The target is a thioredoxin family protein from a Chloroflexota bacterium.

Target sequence: MASVPLKVTLLTLHDCHLCDQARGVIGRLGRERPVVVEETAWDSAEGQLLVQRDGIPFAPAVYIDGSFFAYGRISEGALRRRLGKRDGARRWLPWHRLP

Starting binder sequence: EEDEDFFGGLSFEEMAEMFIQALRRNPNPEPQKKFLKKLPRRNLRRFYRHLREKLSGSFVDKFFADLLE

Computed backbone of the complex, before any changes:
């Protein structure tokens, strides 16, 4: 199967220093692997649906392949561990127990 | 001061700033109320006093009414 880019949805506000930090984390990952980033405004109709559905108290919020990952200060280490689990499901290591 | 790790170790002042910014943009504050319910009571009281300095006191008193009892 061909390599599928990592889809990242980033929910942001203007004048948001934590949003800039999150962009930095995602940008560094994009230098290592194919990543498609889609920014959605916190106060847009689409953004507010996610905010209300997932109970997100403040920006930014990050979604990986459509699944909610985290909000606030985005941990690069935690994100890399999440991506390691994703990549590990393609190897012989049997740590991928659940969908 | 002990940092709370509920949200990745943000300082109290950072949390308050981000919370106010988001609250101004949310027509429905339910996400913000859920966030406040997760705070330890002493941090919740500190948060209440801080917000009273930054926003309308009557608004803040109403917003926190169910939380502080």
């Amino acid at each position: 199967m061909a390599s599928v880019p990592l889809k990242v949805t980033l929910l942001t506000l203007h004048d948001c220093h934590l949003c800039d930090q999150a962009r930095g984390v995602i940008g560094r990952l994009g230098r290592e692997r194919p990543v498609v980033v889609e920014e959605t405004a916190w106060d847009s109709a689409e953004g507010q649906l996610l905010v209300q559905r997932d109970g997100i108290p403040f920006a930014p919020a990050v979604y990986i392949d459509g699944s909610f990952f985290a909000y606030g200060r985005i941990s690069e280490g935690a994100l890399r561990r999440r991506l390691g689990k994703r990549d590990g499901a393609r190897r012989w290591l049997p740590w991928h127990r659940l969908p | 001061e002990e940092d709370e790790d509920f949200f990745g170790g943000l300082s109290f002042e950072e949390m308050a700033e981000m919370f106010i910014q988001a609250l101004r943009r949310n027509p429905n504050p339910e996400p913000q109320k859920k966030f406040l319910k997760k705070l330890p009571r002493r941090n919740l009281r500190r948060f209440y006093r801080h917000l009273r300095e930054k926003l309308s006191g009557s608004f803040v008193d109403k917003f926190f009414a169910d939380l502080l009892e």

All structures and effects on binding described here are computational calls from a structure prediction model, not measurements.

## Mutant 1

Binder N26, in a loop, hydrogen-bonds to target W42 and Q48. On the binder's first helix, F19 grazes target F58 and E17 has no steady contact. What does E17I+F19Q+N26F do?

Result: It is predicted to be strongly deleterious, and the model cannot place it reliably. Phenylalanine cannot make N26's side-chain hydrogen bonds, but any of the three mutations could be responsible.

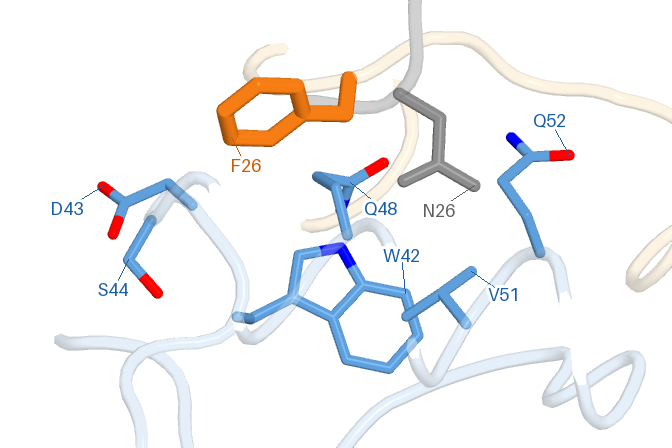
N26F near target W42 and Q48, with the old side chain gray, the new one orange and target residues blue. The close-ups each come from a single predicted structure, whose polar contacts are dashed; some don't hold up in repeat predictions, and the text doesn't count them.

## Mutant 2

Binder F19 only brushes target F58. What happens with F19A alone?

Result: Predicted affinity is far lower, with no dependable pose. So light a contact does not explain this; the ring may support the binder's own fold.

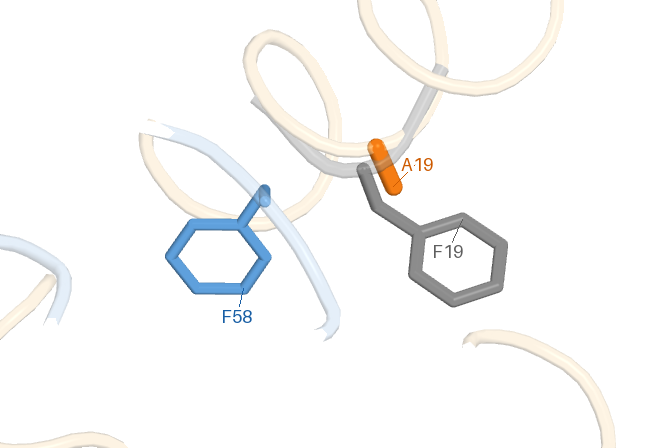
F19A beside target F58.

## Mutant 3

In the binder, G9's backbone hydrogen-bonds to target R73, and L10 rests against target L18, F58 and R73. Binder R25 touches target L13 and D43 and hydrogen-bonds to H14. How does G9F+L10E+R25S fare?

Result: It is predicted to be neutral, and is not kept. Binder E10 makes no steady contact and S25 only faint ones, but F9 covers target L18, F58 and G72, perhaps standing in for the lost leucine.

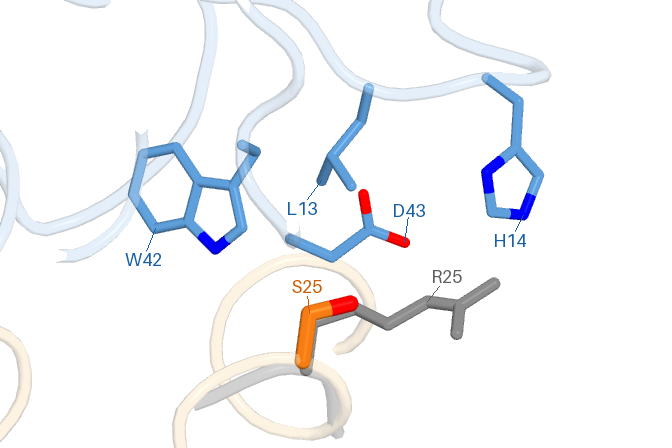
R25S among target L13, H14, W42 and D43.

## Mutant 4

What if R25Y alone replaces the binder arginine that meets target L13, H14 and D43?

Result: Predicted affinity is about the same, so the starting design remains the current lead. Tyrosine reaches the same residues and still hydrogen-bonds to target H14, suggesting that a positive charge is dispensable here.

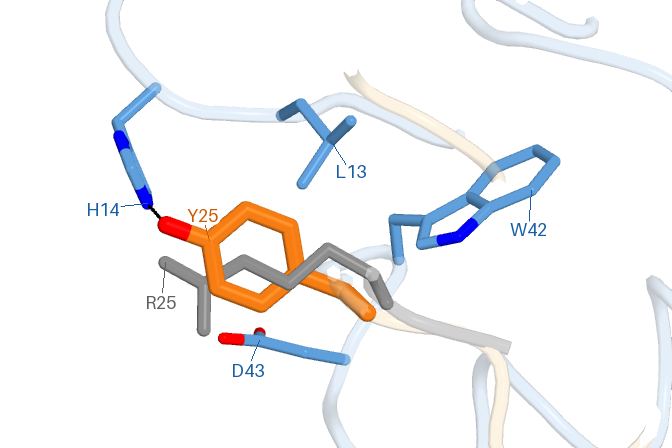
R25Y with target L13, H14, W42 and D43.

## Mutant 5

Binder G9 hydrogen-bonds to target R73, N28 to target Q52, and Q32, on the second helix, to the backbone of target P57. What follows from G9N+N28P+Q32L?

Result: The mutant is expected to be a much weaker binder and has no trustworthy pose. Later designs manage without these bonds, so altered loop geometry from asparagine or proline may be the greater problem.

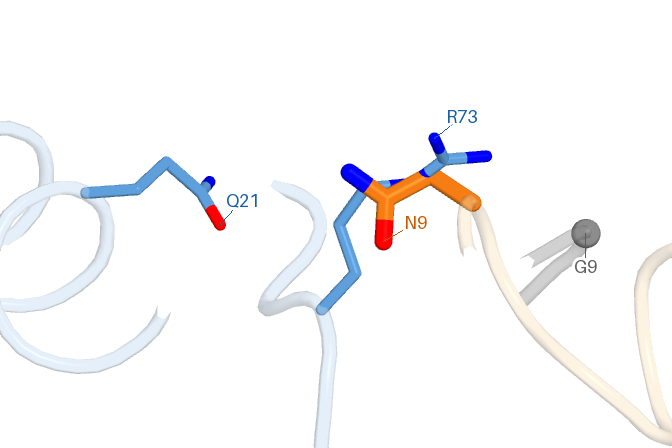
G9N, laid onto the earlier pose, near target Q21 and R73.

## Mutant 6

Binder F19 skims target F58, R25 meets target L13, H14 and D43, and Q32 bonds to target P57's backbone. How does F19L+R25E+Q32E compare?

Result: It is far inferior by the score, and its placement is uncertain. Glutamate may be repelled by target D43, though losing the binder's F19 ring could suffice.

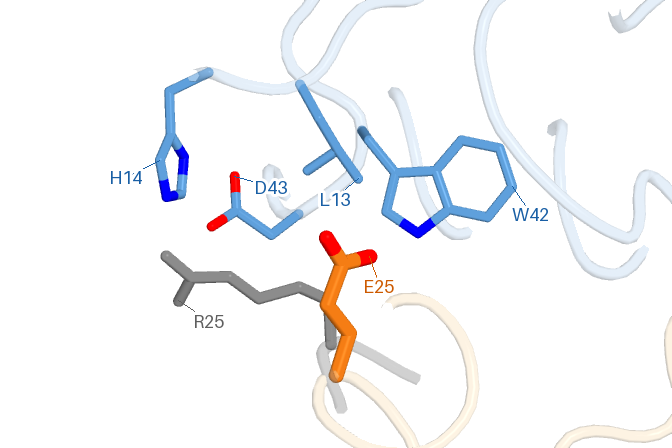
R25E, overlaid on the earlier pose, with target L13, H14, W42 and D43.

## Mutant 7

Binder E14 lightly touches target H17 and R73, M18 lies against target L18 and F58, and P31 meets target V51, Q52 and G55. What does E14Y+M18V+P31D bring?

Result: It is predicted to weaken binding greatly, leaving no reliable pose. Valine may be too short for the hydrophobic patch, and aspartate may be costly to bury beside target V51.

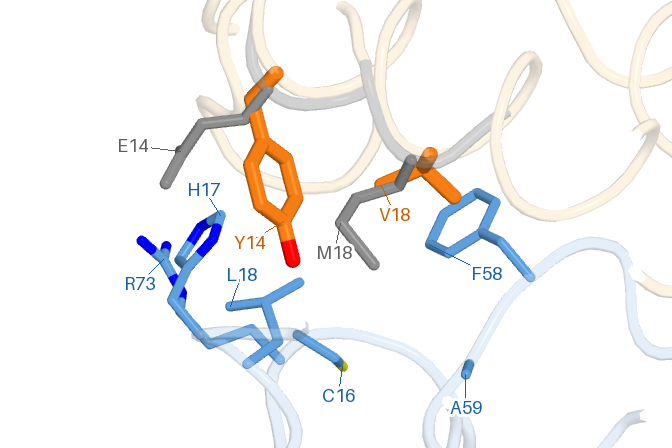
M18V and E14Y, laid onto the earlier pose, near target H17, L18, F58 and R73.

## Mutant 8

Binder A22, on the first helix, sits against target W42 and F58. What is the effect of A22M?

Result: Predicted affinity falls sharply, and the model finds no convincing arrangement. The space by these rings probably fits little more than a methyl group.

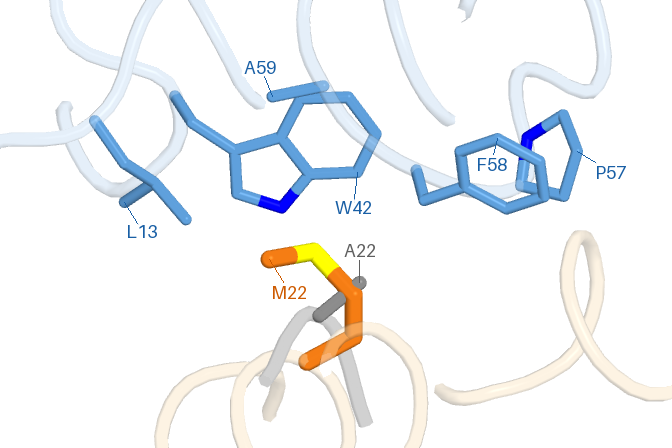
A22M amid target L13, W42, P57, F58 and A59.

## Mutant 9

Binder M15 has no steady target contact, R25 meets target L13, H14 and D43, and P31 touches target V51, Q52 and G55. Where does M15A+R25Q+P31A rank?

Result: It is predicted to be beneficial and becomes the current lead. Binder A15 meets target F58, Q25 keeps target L13, and A31 keeps V51 and Q52. The backbones of binder F6 and G8 gain hydrogen bonds to target Y71 and R73, while binder N28 loses target Q52. Smaller side chains may let the binder settle differently, though no single mutation can be credited.

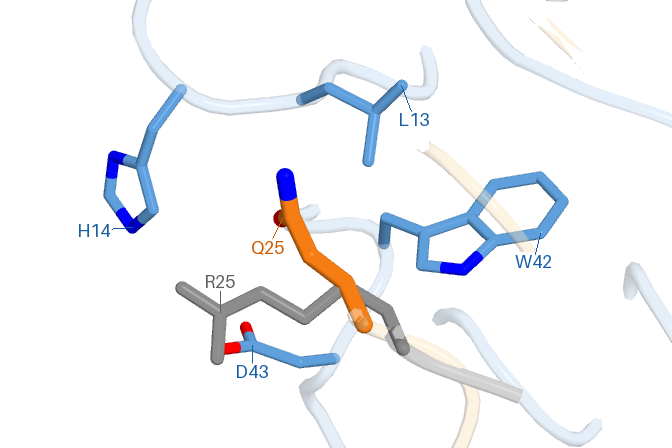
R25Q beside target L13, H14, W42 and D43.

## Mutant 10

In the current lead, F19 and F35 touch target P57, while K34 hydrogen-bonds to the backbone of target Q52 and R53. What does F19V+K34F+F35W do?

Result: This is expected to be a much weaker binder. Binder V19 shifts to target F58 and W35 adds target Y71, but F34 has no steady contact. Losing the lysine's bonds and the F19 ring probably outweighs any new packing.

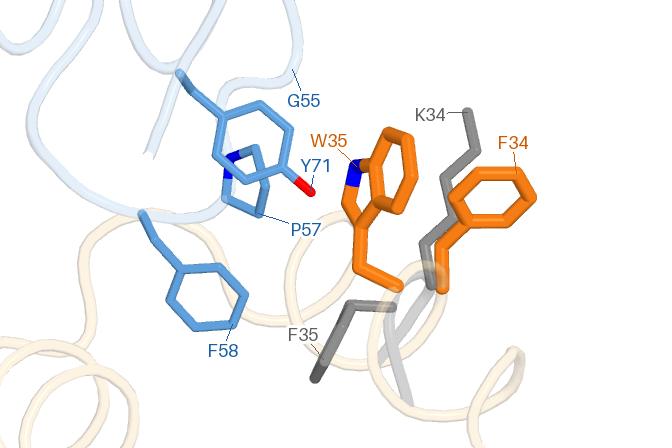
F35W and K34F near target G55, P57, F58 and Y71, with the old binder laid onto the new pose.

## Mutant 11

In the binder's opening loop, D5 and F7 graze target Y71, and G8 pairs backbone to backbone with target R73. How does D5L+F7H+G8W fare?

Result: It is predicted to weaken binding. Binder W8 reaches target A70 and H7 loses contact, while the backbone bonds to target R73 and Y71 disappear. The loop may need glycine to lie close.

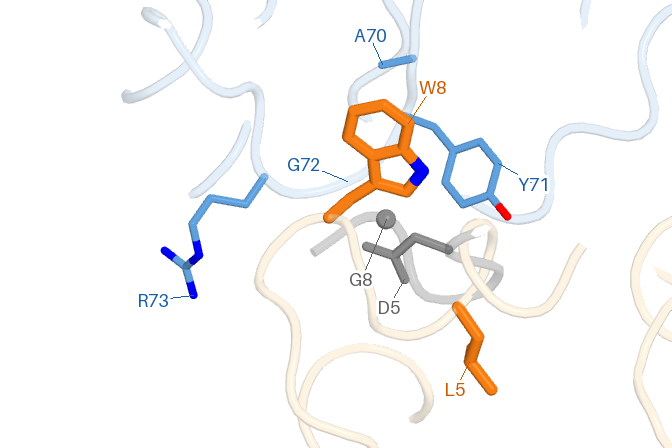
G8W and D5L along target A70, Y71, G72 and R73.

## Mutant 12

Binder G9 brushes target R73, A15 sits on target F58, and P27 touches target Q48. What comes of G9Y+A15L+P27S?

Result: It is predicted to be strongly deleterious, with no credible pose. Leucine may crowd target F58 and serine may loosen the binder's loop, but their effects cannot be separated.

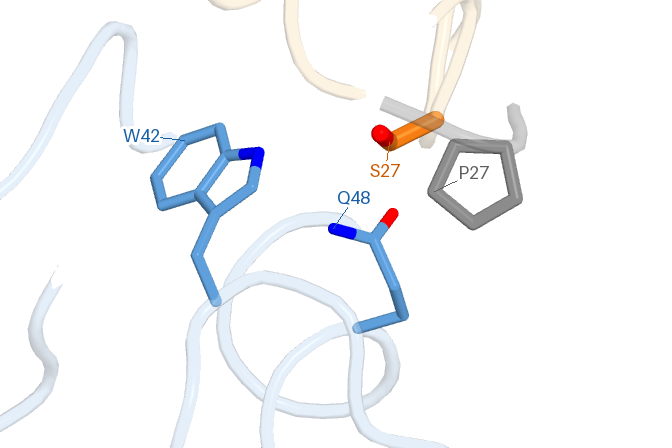
P27S, overlaid on the earlier pose, near target W42 and Q48.

## Mutant 13

Binder D5 skims target Y71, L10 covers target L18, F58 and R73, and A15 meets F58. How does D5P+L10I+A15G compare?

Result: Predicted affinity is lower. Binder P5 and I10 keep the same partners, but G15 scarcely reaches target F58. Glycine gives up a methyl group and tends to destabilize helices, which may explain the decline.

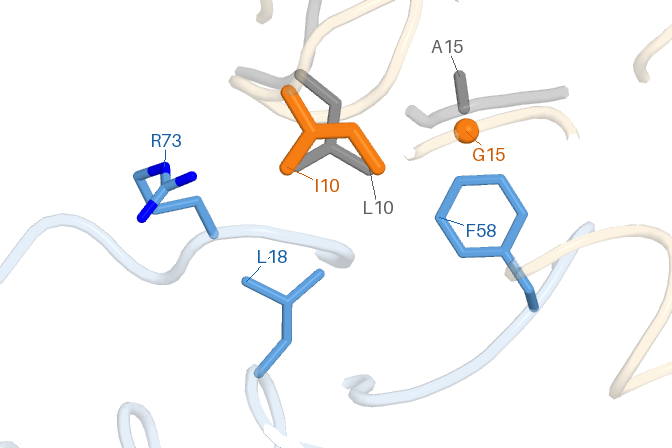
L10I and A15G with target L18, F58 and R73.

## Mutant 14

Binder F7 grazes target F58 and Y71, A15 touches F58, and F19 lies on target P57. What does F7Y+A15Y+F19V produce?

Result: The mutant is far inferior by the score and cannot be placed with confidence. Tyrosine may be too bulky at binder position 15, and the F19 ring is again missing.

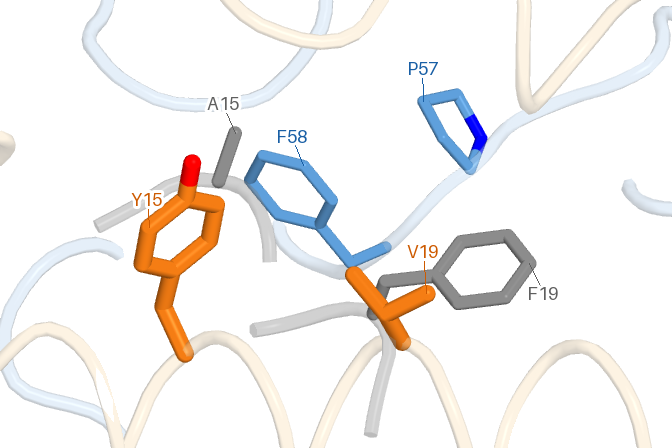
F19V and A15Y beside target P57 and F58.

## Mutant 15

Binder E14 forms a salt bridge with target R73, A22 nestles against target L13, W42 and F58, and F35 touches target P57. What happens with E14P+A22Y+F35M?

Result: It is predicted to weaken binding severely, and no pose is reliable. Tyrosine probably overfills the space around binder A22, while proline removes the salt bridge and may distort the helix.

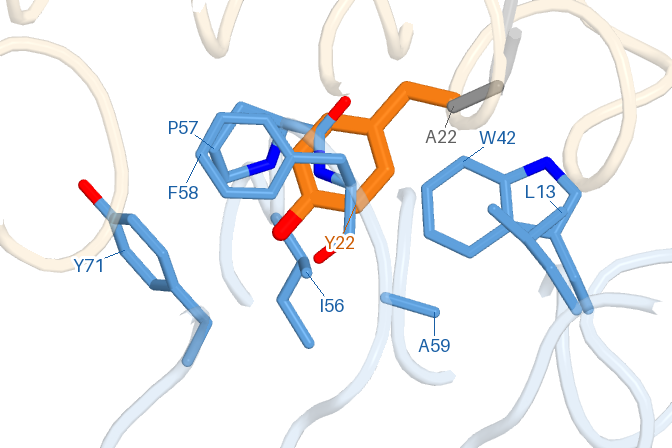
A22Y, laid onto the earlier pose, among target L13, W42, P57 and F58.

## Mutant 16

Binder A15 meets target F58, F19 meets target P57, and N26 now only brushes target W42 and Q48. How does A15M+F19Y+N26W rank?

Result: It is expected to be a weaker binder. Binder M15 keeps target F58, Y19 spans P57 and F58, and W26 reaches D43, S44 and Q48, although binder P27 loses target Q48. These contacts do not readily explain the drop.

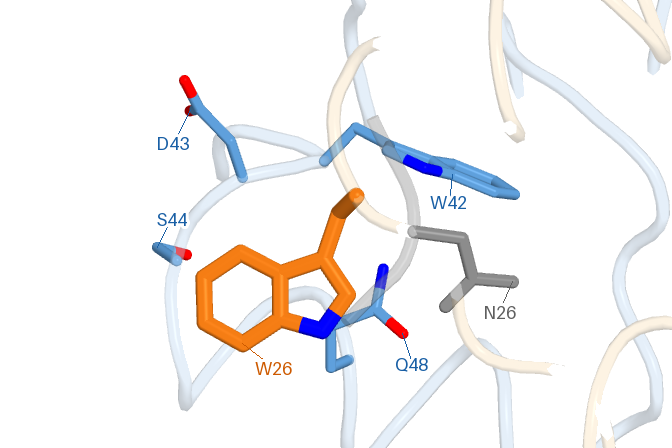
N26W near target W42, D43, S44 and Q48.

## Mutant 17

Binder M18 lies against target L18 and F58. What does M18Q do on its own?

Result: It is predicted to strengthen binding and becomes the current lead. Glutamine keeps both contacts and adds a hydrogen bond to the backbone of target A59. It probably suits this spot because it is long enough to pack like methionine while its amide finds a polar partner.

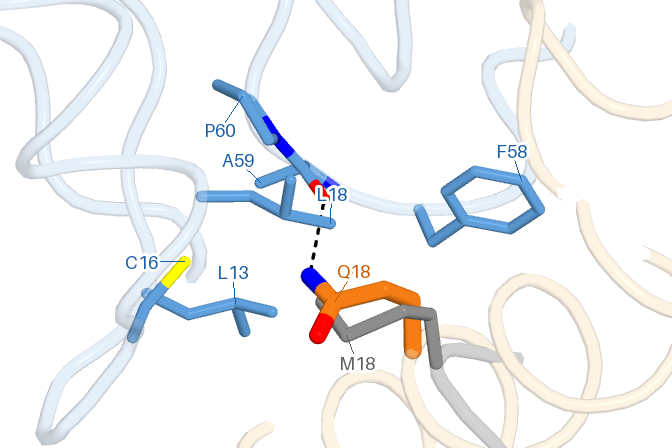
M18Q among target C16, L18, F58 and A59.

## Mutant 18

Binder F7 skims target F58 and Y71, and E30 skims target Q52. Binder Q25 touches target L13 and hydrogen-bonds to H14's backbone. What follows from F7R+Q25E+E30S?

Result: Predicted affinity is much lower. Binder R7 reaches target F68 and Y71, but E25 loses its hydrogen bond and the opening loop loses its backbone bonds to target Y71 and R73. Glutamate lacks glutamine's hydrogen-bond donor and may be unwelcome near target D15, though F7R could also unseat the loop.

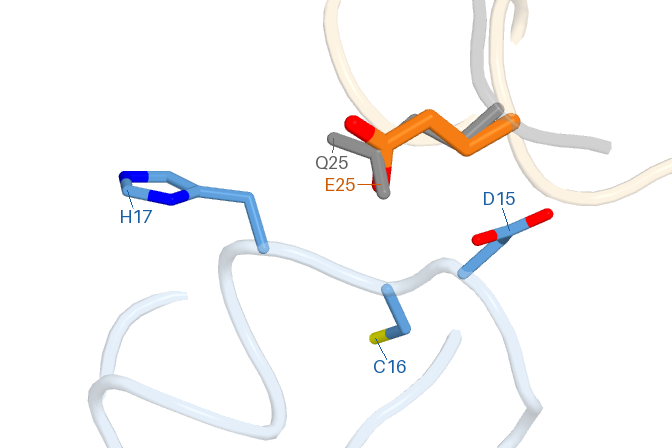
Q25E near target D15, C16 and H17, with the old binder laid onto the new pose.

## Mutant 19

Binder Q21 now only grazes target L13, Q32 hydrogen-bonds to target P57's backbone, and F35 rests on P57. How does Q21L+Q32M+F35Y fare?

Result: It is superior by the score and becomes the current lead. Binder L21 covers target L13 and C16, M32 meets target W42, and Y35 stays on P57. Added hydrophobic packing probably outweighs the lost hydrogen bond, though the mutations share the credit.

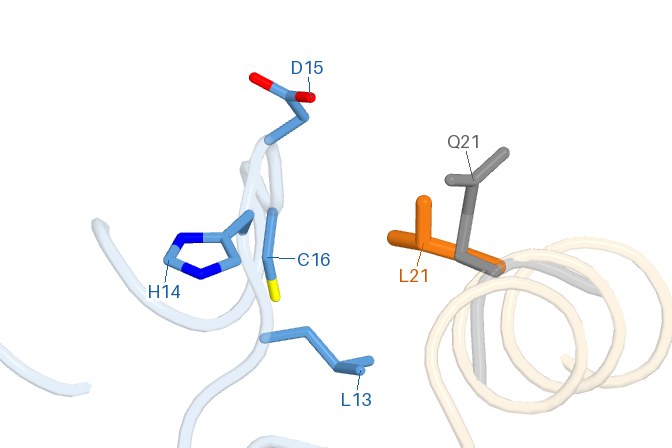
Q21L beside target L13, H14, D15 and C16.

## What the target wants

The best design carries M15A+M18Q+Q21L+R25Q+P31A+Q32M+F35Y. It is expected to be a much stronger binder than the start, and its interface is predicted with confidence.

Final binder sequence: EEDEDFFGGLSFEEAAEQFILALRQNPNPEAMKKYLKKLPRRNLRRFYRHLREKLSGSFVDKFFADLLE

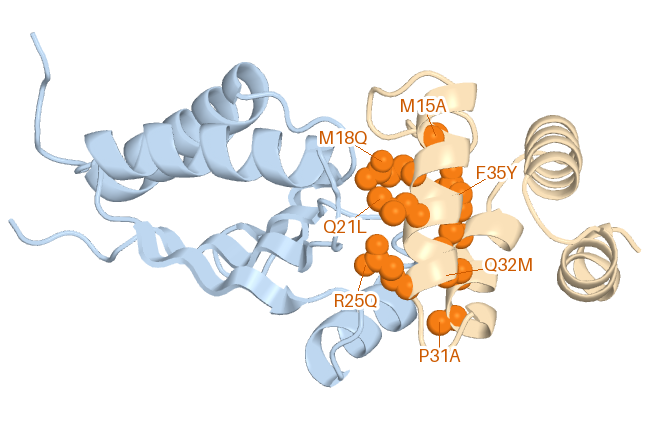
The final complex, with the target pale blue, the binder pale orange and changed side chains as orange spheres.

The predictions favor close hydrophobic packing over target L13, L18, W42, P57 and F58. On the binder, that means alanine at 15 and 22, an aromatic ring at 19 (preferably phenylalanine) and at 35, and nonpolar side chains such as L10, L21 and M32.

They also favor hydrogen bonds to the target's backbone: binder Q18 to A59, Q25 to H14, K34 to Q52 and R53, and the opening loop, through F6 and G8, to Y71 and R73. Binder E14 adds a salt bridge to target R73.

The clearest things to avoid, by prediction, are enlarging binder A22 and stripping the ring from F19. Bulk at binder positions 8 or 15 and glutamate at 25 also look unfavorable, although these appear only alongside other mutations.